Antibody Fv design against anti-sigma F factor

The site on anti-sigma F factor from Carboxydothermus posed a mixed chemical problem. Its helices placed exposed hydrophobic side chains among acidic and basic ones, next to a loop that was itself part greasy and part acidic. A binder had to cover the nonpolar surface without burying charges that lacked a partner.

Target sequence: MKHNYFNLTIPALKENIGLVRIVVAAFAAQKDLTLPDLDDIKVAVSEAVTNSIVHGYGNNPGEIKVNGYFTEEGMYIEVIDFGKGIEREKIREKMVLDPEDEHPGLGFLFMQSLMDRVEIVPMERGTKVILFKRILKDNRTV

Starting Fv: VH: EVQLVESGGGLVQPGGSLRLSCAASGFKVSSYYMSWVRQAPGKGPEWVANISQDGDWIHYVDSVKGRFTISRDNAKNSLYLQMNSLRAEDTAVYYCARSLRIYAPFDYWGQGTLVTVSS VL: DIQMTQSPSSLSASVGDRVTVTCRASEFVSILLNWYQQKPGKAPKVLIYAAKYLVSGVPSRFSGSGSGTDFTLTISSLQPEDFATYYCQQGRGGLLTFGQGTKLEIK

The two are predicted to dock like this:
Amino acid sequence: MKHNYFNLTIPALKENIGLVRIVVAAFAAQKDLTLPDLDDIKVAVSEAVTNSIVHGYGNNPGEIKVNGYFTEEGMYIEVIDFGKGIEREKIREKMVLDPEDEHPGLGFLFMQSLMDRVEIVPMERGTKVILFKRILKDNRTV
Amino acid sequence: EVQLVESGGGLVQPGGSLRLSCAASGFKVSSYYMSWVRQAPGKGPEWVANISQDGDWIHYVDSVKGRFTISRDNAKNSLYLQMNSLRAEDTAVYYCARSLRIYAPFDYWGQGTLVTVSS
Amino acid sequence: DIQMTQSPSSLSASVGDRVTVTCRASEFVSILLNWYQQKPGKAPKVLIYAAKYLVSGVPSRFSGSGSGTDFTLTISSLQPEDFATYYCQQGRGGLLTFGQGTKLEIK
């Protein structure tokens, strides 16, 4: 059964993080999610897009694709870049709090803490990050 | 050297208004979420409001919604809090604080500016 | 709002003691819990982020643990400079709350 979806392609610009947040929030709001759940999704998506801009492209020009779709179990958001690949996240013992020194693994730690599943898929060029949030089915209809 | 310097505090009557400013140096505020955090005498901190790097994502604690407005001017490297309809319970030291992301800790705070709301 | 309750509210200890402070969230906050130290007349200073990760420059005698709703800050061997008030803070969903604090005093 086919569910609703969207496909978004944007330049890898920091001002587009807010645009992605708005699109994803509006898409997710079609389902019965709590405000904290919506905020979790916005945080996770913002971090994934930030990683593509900063670590994928190194703040150089590029494109980011953001795809959203529902399944019977929940919502998927995919964030795709065509920059340099990202190695698997390793948790660092000390925090890097400077945007110029930001370690990409910290963002993945927070995405994993907020979403029900996070998958990092290396591609021939670039990276796909798959975010999944479970949405409890409303069985009130017959 | 990272510095945050708050100003604009003072004594005001209930129902009055104040505008707080926070001047940042040693970093670009455009790279950070910025927050106002207040601390009443003898109490723990209370987060008041935050604003995203480009100003498109703003949150307030419920007790100040409709009365306070957070804003930023990235060109002036500054953060503001417009406080209207002040109440006695708004009496506190107001800190400007930064965080790298909405979920990140406040890694630098200013020294604070005192706001007293009293008849 | 997510309420953060710290325990104990105050604690007396001697230099060299192991001390433990707890923080309980009224709702699930995952690992989005930070710990701060505050000395009189100063702004708070972050010690630990994401429940357990030590901020650069913070001594290794500080450690944190927990996930979900129950969190612990431990100081393994108390030093004179550690007498302060400690606050936990949750950051889930962009609505931030602090605990009421634990005052650590010299015995």

All structures and binding outcomes here were computed, and experiments would be needed to confirm them. Residues were numbered sequentially along each chain, not by an antibody convention.

In the starting model, heavy-chain CDR-H2 lay against target R21, K42 and V43, while CDR-H3 reached from target V43 and E47 to the loop around P99. The light chain covered the target's hydrophobic stretch from L106 to L114. This design was the first running best.

1. Light-chain Y to I at position 53 replaced a CDR-L2 tyrosine that rested on target I91. The variant ranked about the same and was not kept. Isoleucine only grazed target L109, suggesting that the contact with I91 contributed little.

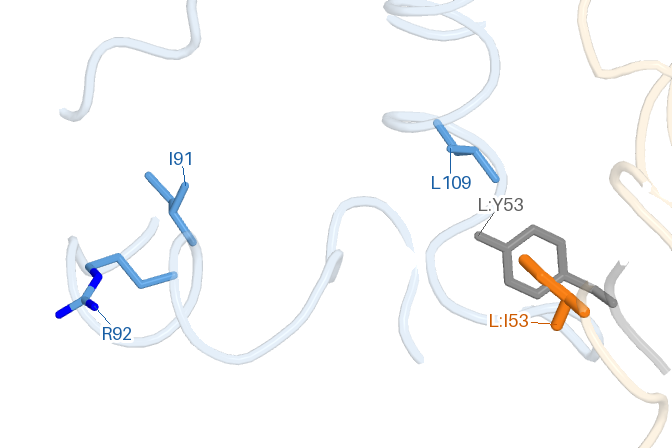
Light-chain Y to I at position 53 near target I91, R92 and L109, with the old side chain gray, the new one orange and target residues blue. Each close-up shows one of several predicted models, with close polar atoms joined by dashes; only those that persist from model to model count as bonds in the text.

2. Two heavy-chain replacements came together, W to H at position 57 and R to S at position 101. The tryptophan had lain against target R21, K42 and V43, and the arginine had formed salt bridges with target E47 and E102. The pair ranked far worse. No reliable pose emerged; losing a broad ring, a complementary charge or both could have been responsible.

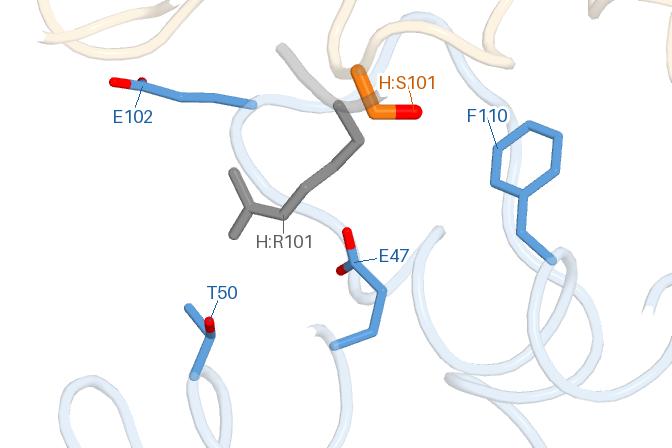
Heavy-chain R to S at position 101, with target E47, T50, E102 and F110.

3. This variant combined heavy-chain S to M at position 31, D to H at position 56 and W to K at position 57. The serine had brushed target P99, the aspartate had paired with target R21, and the tryptophan had covered target R21, K42 and V43. It ranked far worse and could not be placed with confidence. Removing an acid and adding a lysine beside the target's arginine was plausibly unfavorable, although no replacement was isolated.

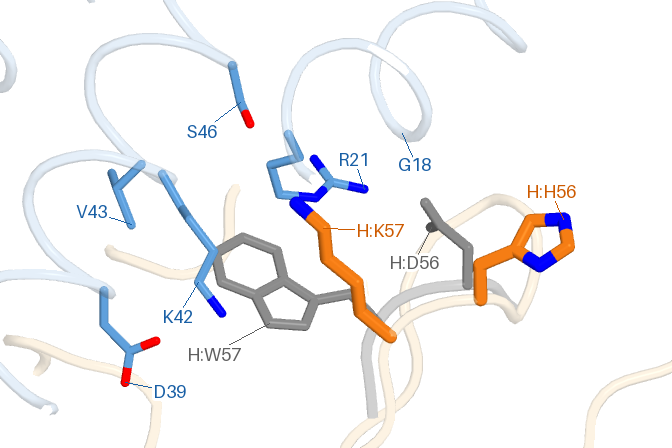
Heavy-chain W to K at position 57 and D to H at position 56, laid onto the earlier pose, with target G18, R21, D39, K42, V43 and S46.

4. Heavy-chain K to T at position 28 and L to P at position 100 accompanied light-chain L to F at position 32. The lysine had no lasting contact, the heavy-chain leucine touched target P99 and E102, and the light-chain leucine touched target F110 and L114. The combination ranked better and became the running best. In a shifted pose, phenylalanine met target F110, S113 and L114, proline met target L97 and P99, and threonine remained unengaged. Wider aromatic coverage or a stiffer CDR-H3 may have helped, but their effects could not be separated.

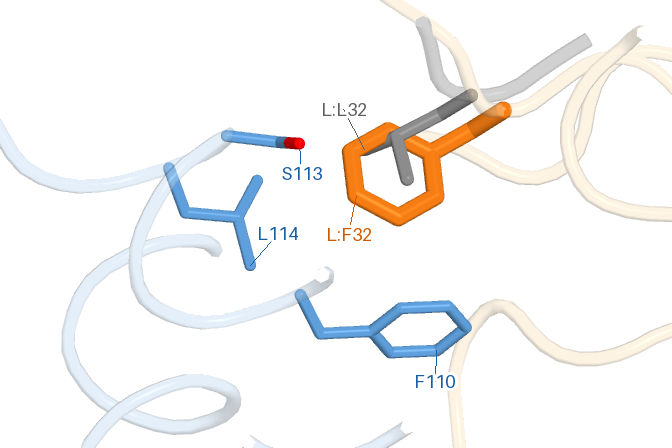
Light-chain L to F at position 32, with target F110, S113 and L114.

5. Heavy-chain Y to R at position 33 and D to S at position 107 were joined by light-chain I to T at position 31. The tyrosine had skimmed target R21 and the aspartate target L97, while the isoleucine sat on target L109 and S113. The result ranked worse. Serine and threonine formed hydrogen bonds to target E100 and S113, respectively, but arginine found no steady partner. The new polar contacts perhaps failed to repay lost hydrophobic packing, or the cost of a positive charge near target R21.

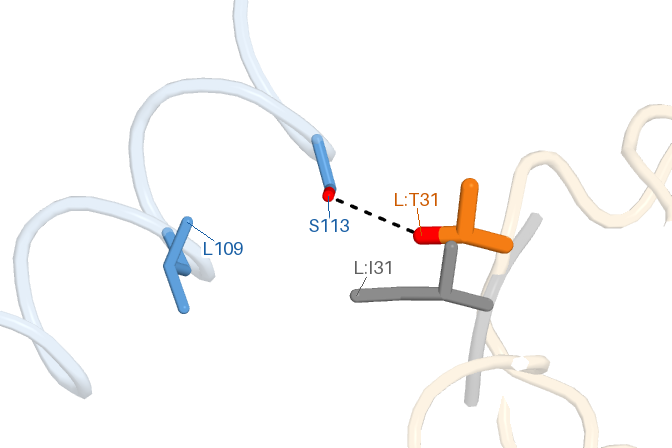
Light-chain I to T at position 31, with target L109 and S113.

6. Light-chain A to V at position 50 enlarged a CDR-L2 residue that just reached target L109. The ranking was essentially unchanged, so alanine stayed. Valine fitted against target F110, but the extra nonpolar contact apparently offered little net benefit.

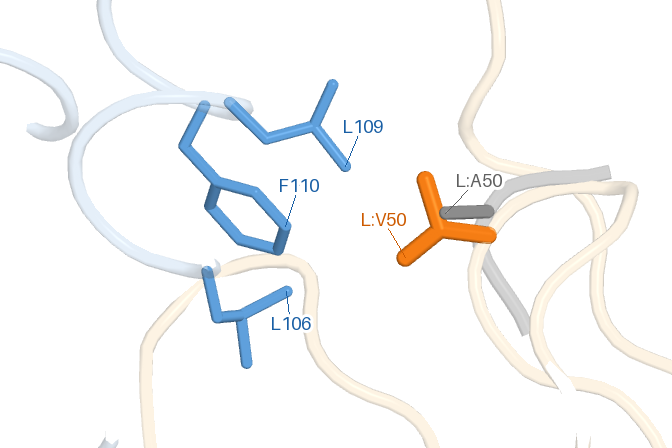
Light-chain A to V at position 50, with target L106, L109 and F110.

7. Heavy-chain W to F at position 57 exchanged the ring lying across target R21, D39, K42 and V43 for another aromatic. This ranked worse. The pose moved, and phenylalanine kept only a glancing contact with target R21. A single ring was probably too small to span the surface that tryptophan covered.

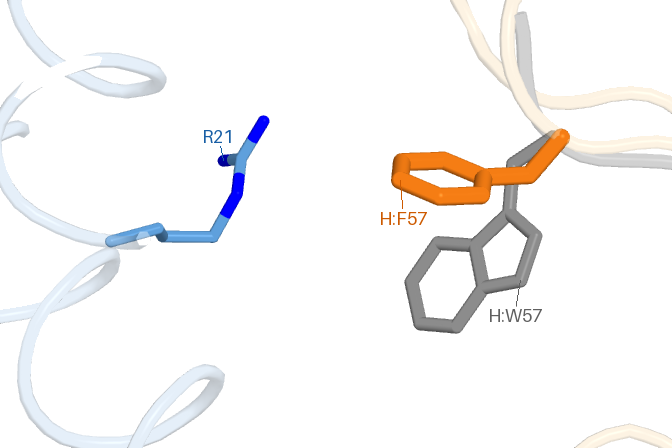
Heavy-chain W to F at position 57 beside target R21, with the old binder laid onto the new pose.

8. Heavy-chain D to E at position 54 lengthened a CDR-H2 acid that lightly touched target K14, E15 and G18. Ranking better, this variant became the running best. Glutamate settled against target E15, and CDR-H3 gained contacts with target H103 and F110. Proximity between two acids did not readily explain the gain, which may have come from small adjustments elsewhere.

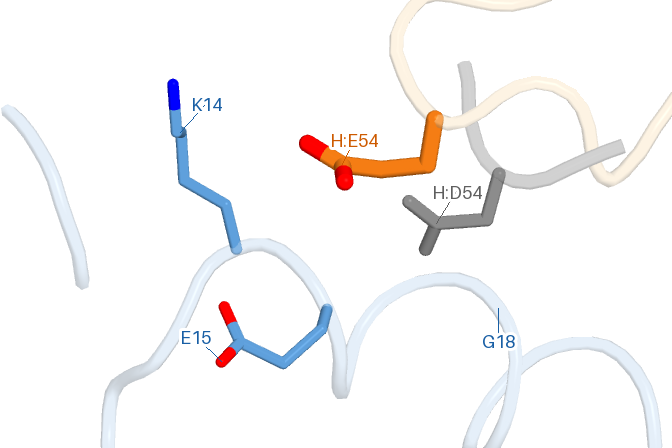
Heavy-chain D to E at position 54, with target K14, E15 and G18.

9. Heavy-chain D to Q at position 56 put a neutral amide in place of the acid paired with target R21. The variant ranked far worse. Glutamine held no stable contact, and neighboring heavy-chain W57 lost target K42 and V43. The salt bridge therefore seemed to help seat the tryptophan as well as to match the arginine's charge.

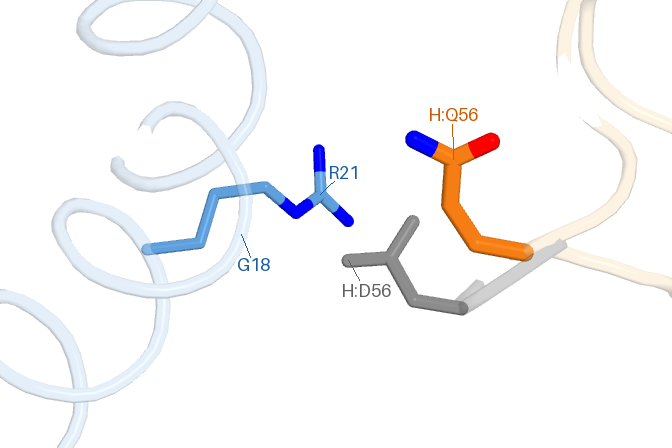
Heavy-chain D to Q at position 56, with target G18 and R21.

10. Heavy-chain W to I at position 57 introduced a branched aliphatic side chain where the indole met target R21, K42 and V43. It ranked worse than the running best. Of those partners, isoleucine retained only R21. As with phenylalanine, hydrophobic character alone appeared insufficient without tryptophan's broad, flat shape.

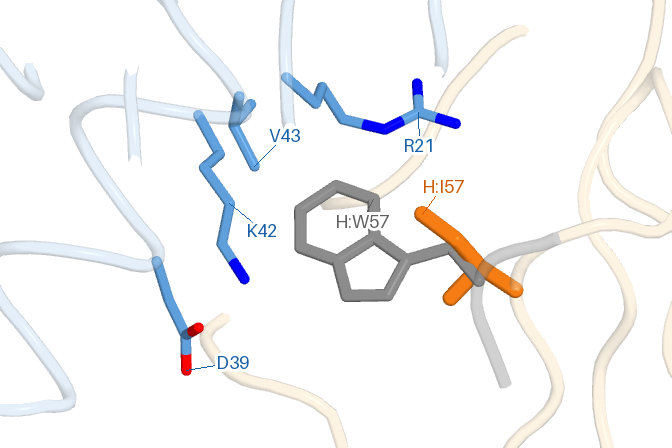
Heavy-chain W to I at position 57, with target R21, D39, K42 and V43.

11. Heavy-chain Y to M at position 108 replaced a ring that leaned on target P99. The two designs ranked about level, and tyrosine was retained. Methionine made no persistent contact, which suggested that this contact with the target loop was dispensable.

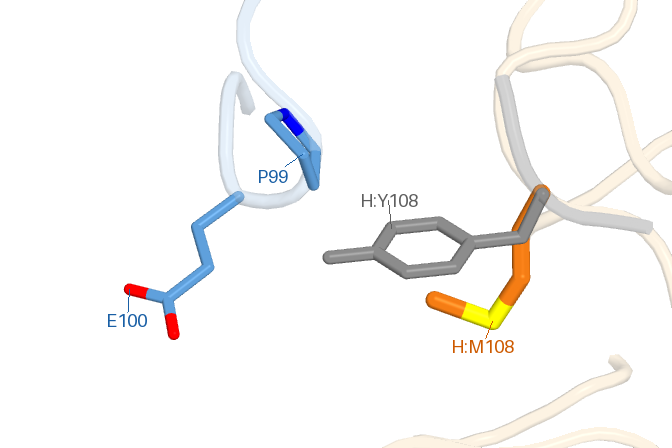
Heavy-chain Y to M at position 108, with target P99 and E100.

12. Heavy-chain D to F at position 56 swapped the salt-bridge partner of target R21 for an aromatic ring. This design ranked far worse. Phenylalanine scarcely reached target E15, and heavy-chain W57 again came away from target K42 and V43. Similar losses with a polar and a nonpolar replacement pointed to a need for aspartate's charge, and possibly its small size.

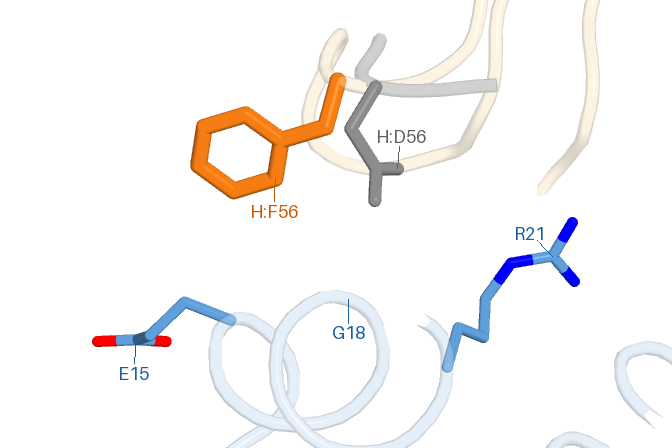
Heavy-chain D to F at position 56, with target E15, G18 and R21.

13. Heavy-chain Y to R at position 32 was paired with light-chain F to N at position 32. The tyrosine had only brushed target P99, whereas the phenylalanine covered target F110, S113 and L114. Together the replacements ranked far worse. In an altered pose, arginine formed a salt bridge with target E102, but asparagine hardly touched the phenylalanine's former partners. Uncovering that largely hydrophobic patch was a likely cost, though the arginine could also have contributed.

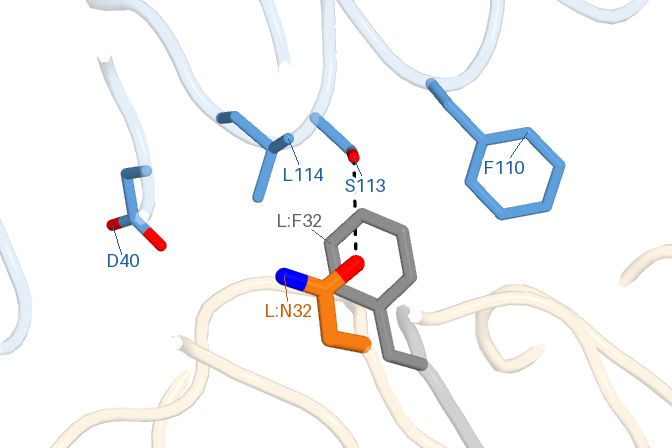
Light-chain F to N at position 32, with target D40, F110, S113 and L114.

14. Heavy-chain E to D at position 54 came with heavy-chain I to P at position 102. The glutamate had rested against target E15 and the isoleucine against target V43. The variant ranked better and took over as the running best. Aspartate only skimmed target E15 and G18, proline kept the V43 contact, and heavy-chain D56 and W57 added target I22 and D39, respectively. Only the proline distinguished this design from variant 4, so it was the likely source of the gain, perhaps by restraining CDR-H3 in a suitable shape.

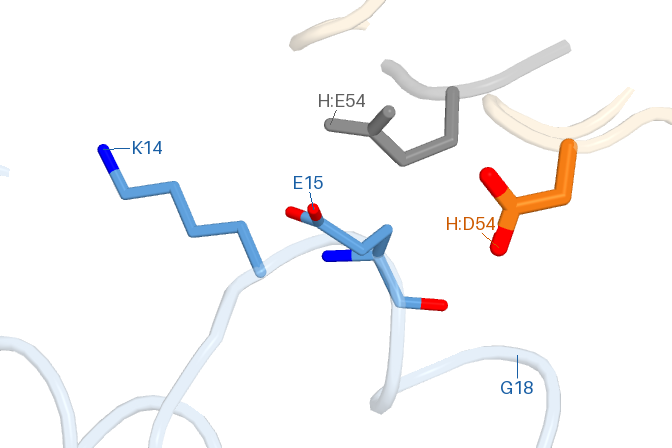
Heavy-chain E to D at position 54, with target K14, E15 and G18.

15. Both replacements lay in CDR-H3: heavy-chain P to G at position 100 and Y to G at position 103. The proline had touched target L97, while the tyrosine had hydrogen-bonded to target D40 and lain against D40, V43 and L114. The ranking hardly moved, and the running best stood. The glycines made only faint contact with target P99 and F110, while heavy-chain S31 gained hydrogen bonds to target K14 and E100. Those may have compensated, but the contacts did not fully explain the tolerance.

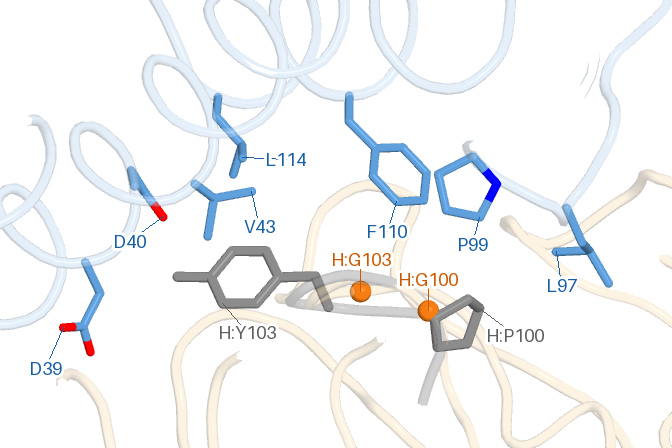
Heavy-chain Y to G at position 103 and P to G at position 100, with target D39, D40, V43, L97, P99, F110 and L114.

16. Light-chain F to M at position 32 was combined with light-chain Y to L at position 49, in the framework. The phenylalanine had covered target F110, S113 and L114; the tyrosine had touched target L97 and L106 and hydrogen-bonded to the backbone of target M95. This pairing ranked far worse. Methionine kept target F110 and L114, and leucine met target P99 and L106 but lacked a hydroxyl for the hydrogen bond. CDR-H3 also lost contacts with target L97. One or both aromatic residues apparently supplied more than nonpolar bulk.

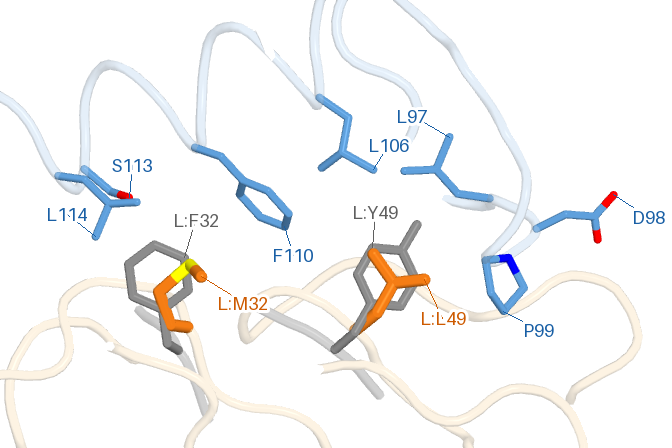
Light-chain Y to L at position 49 and F to M at position 32, with target L97, D98, P99, L106, F110, S113 and L114.

17. The heavy-chain replacements were Y to D at position 33, D to T at position 56 and Y to F at position 103. Heavy-chain Y33 had hydrogen-bonded to target R21, the aspartate had paired with R21 and touched target I22, and heavy-chain Y103 had engaged target D40, V43 and L114. The variant ranked far worse. The new aspartate found no steady partner, threonine merely grazed target G18, R21 and I22, and phenylalanine kept target V43 and L114 but lost D40. Losing the acid at position 56 fitted earlier results as a cause, even though heavy-chain D54 now paired with target R21, but it was not isolated here.

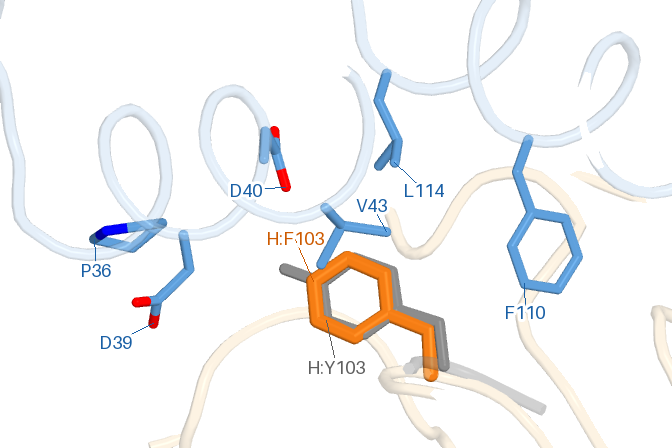
Heavy-chain Y to F at position 103, with target P36, D39, D40, V43, F110 and L114.

Variant 14 was the best design overall, ranking far better than the start with a confidently predicted interface. It carried heavy-chain K to T at position 28, L to P at position 100 and I to P at position 102, plus light-chain L to F at position 32.

Final Fv: VH: EVQLVESGGGLVQPGGSLRLSCAASGFTVSSYYMSWVRQAPGKGPEWVANISQDGDWIHYVDSVKGRFTISRDNAKNSLYLQMNSLRAEDTAVYYCARSPRPYAPFDYWGQGTLVTVSS VL: DIQMTQSPSSLSASVGDRVTVTCRASEFVSIFLNWYQQKPGKAPKVLIYAAKYLVSGVPSRFSGSGSGTDFTLTISSLQPEDFATYYCQQGRGGLLTFGQGTKLEIK

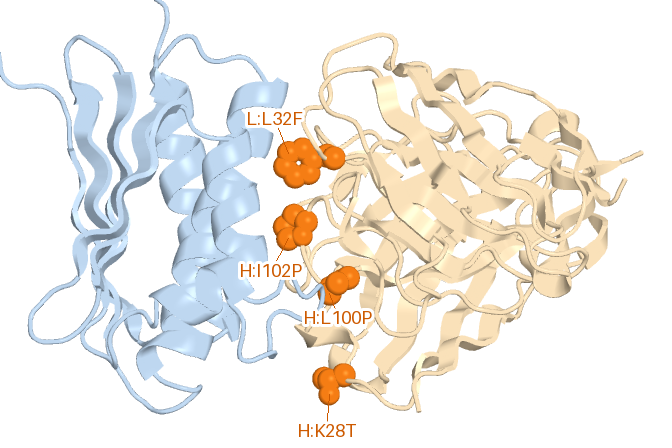
The final complex, with the target pale blue, the binder pale orange and side chains that differ from the start as orange spheres.

The predictions most clearly favored a short acid at heavy-chain position 56, paired with target R21, beside a tryptophan at position 57 spanning target R21, D39, K42 and V43. Every variant that altered either ranked worse or far worse. They also favored light-chain F32 over target F110 and L114, and light-chain Y49 against target M95, L97 and L106, although that evidence came from combined replacements.

In CDR-H3, the predictions favored proline at heavy-chain position 102, against target V43. Heavy-chain R101 supplied a positive partner for target E47 but was never tested alone, while heavy-chain P100 and Y103 could be replaced together with little effect. The changes to avoid, on these predictions, were neutralizing heavy-chain D56, shrinking heavy-chain W57 and stripping the aromatic rings from light-chain positions 32 and 49. New salt bridges to the target's acidic loop at E100 and E102 did not rescue the variants that gained them.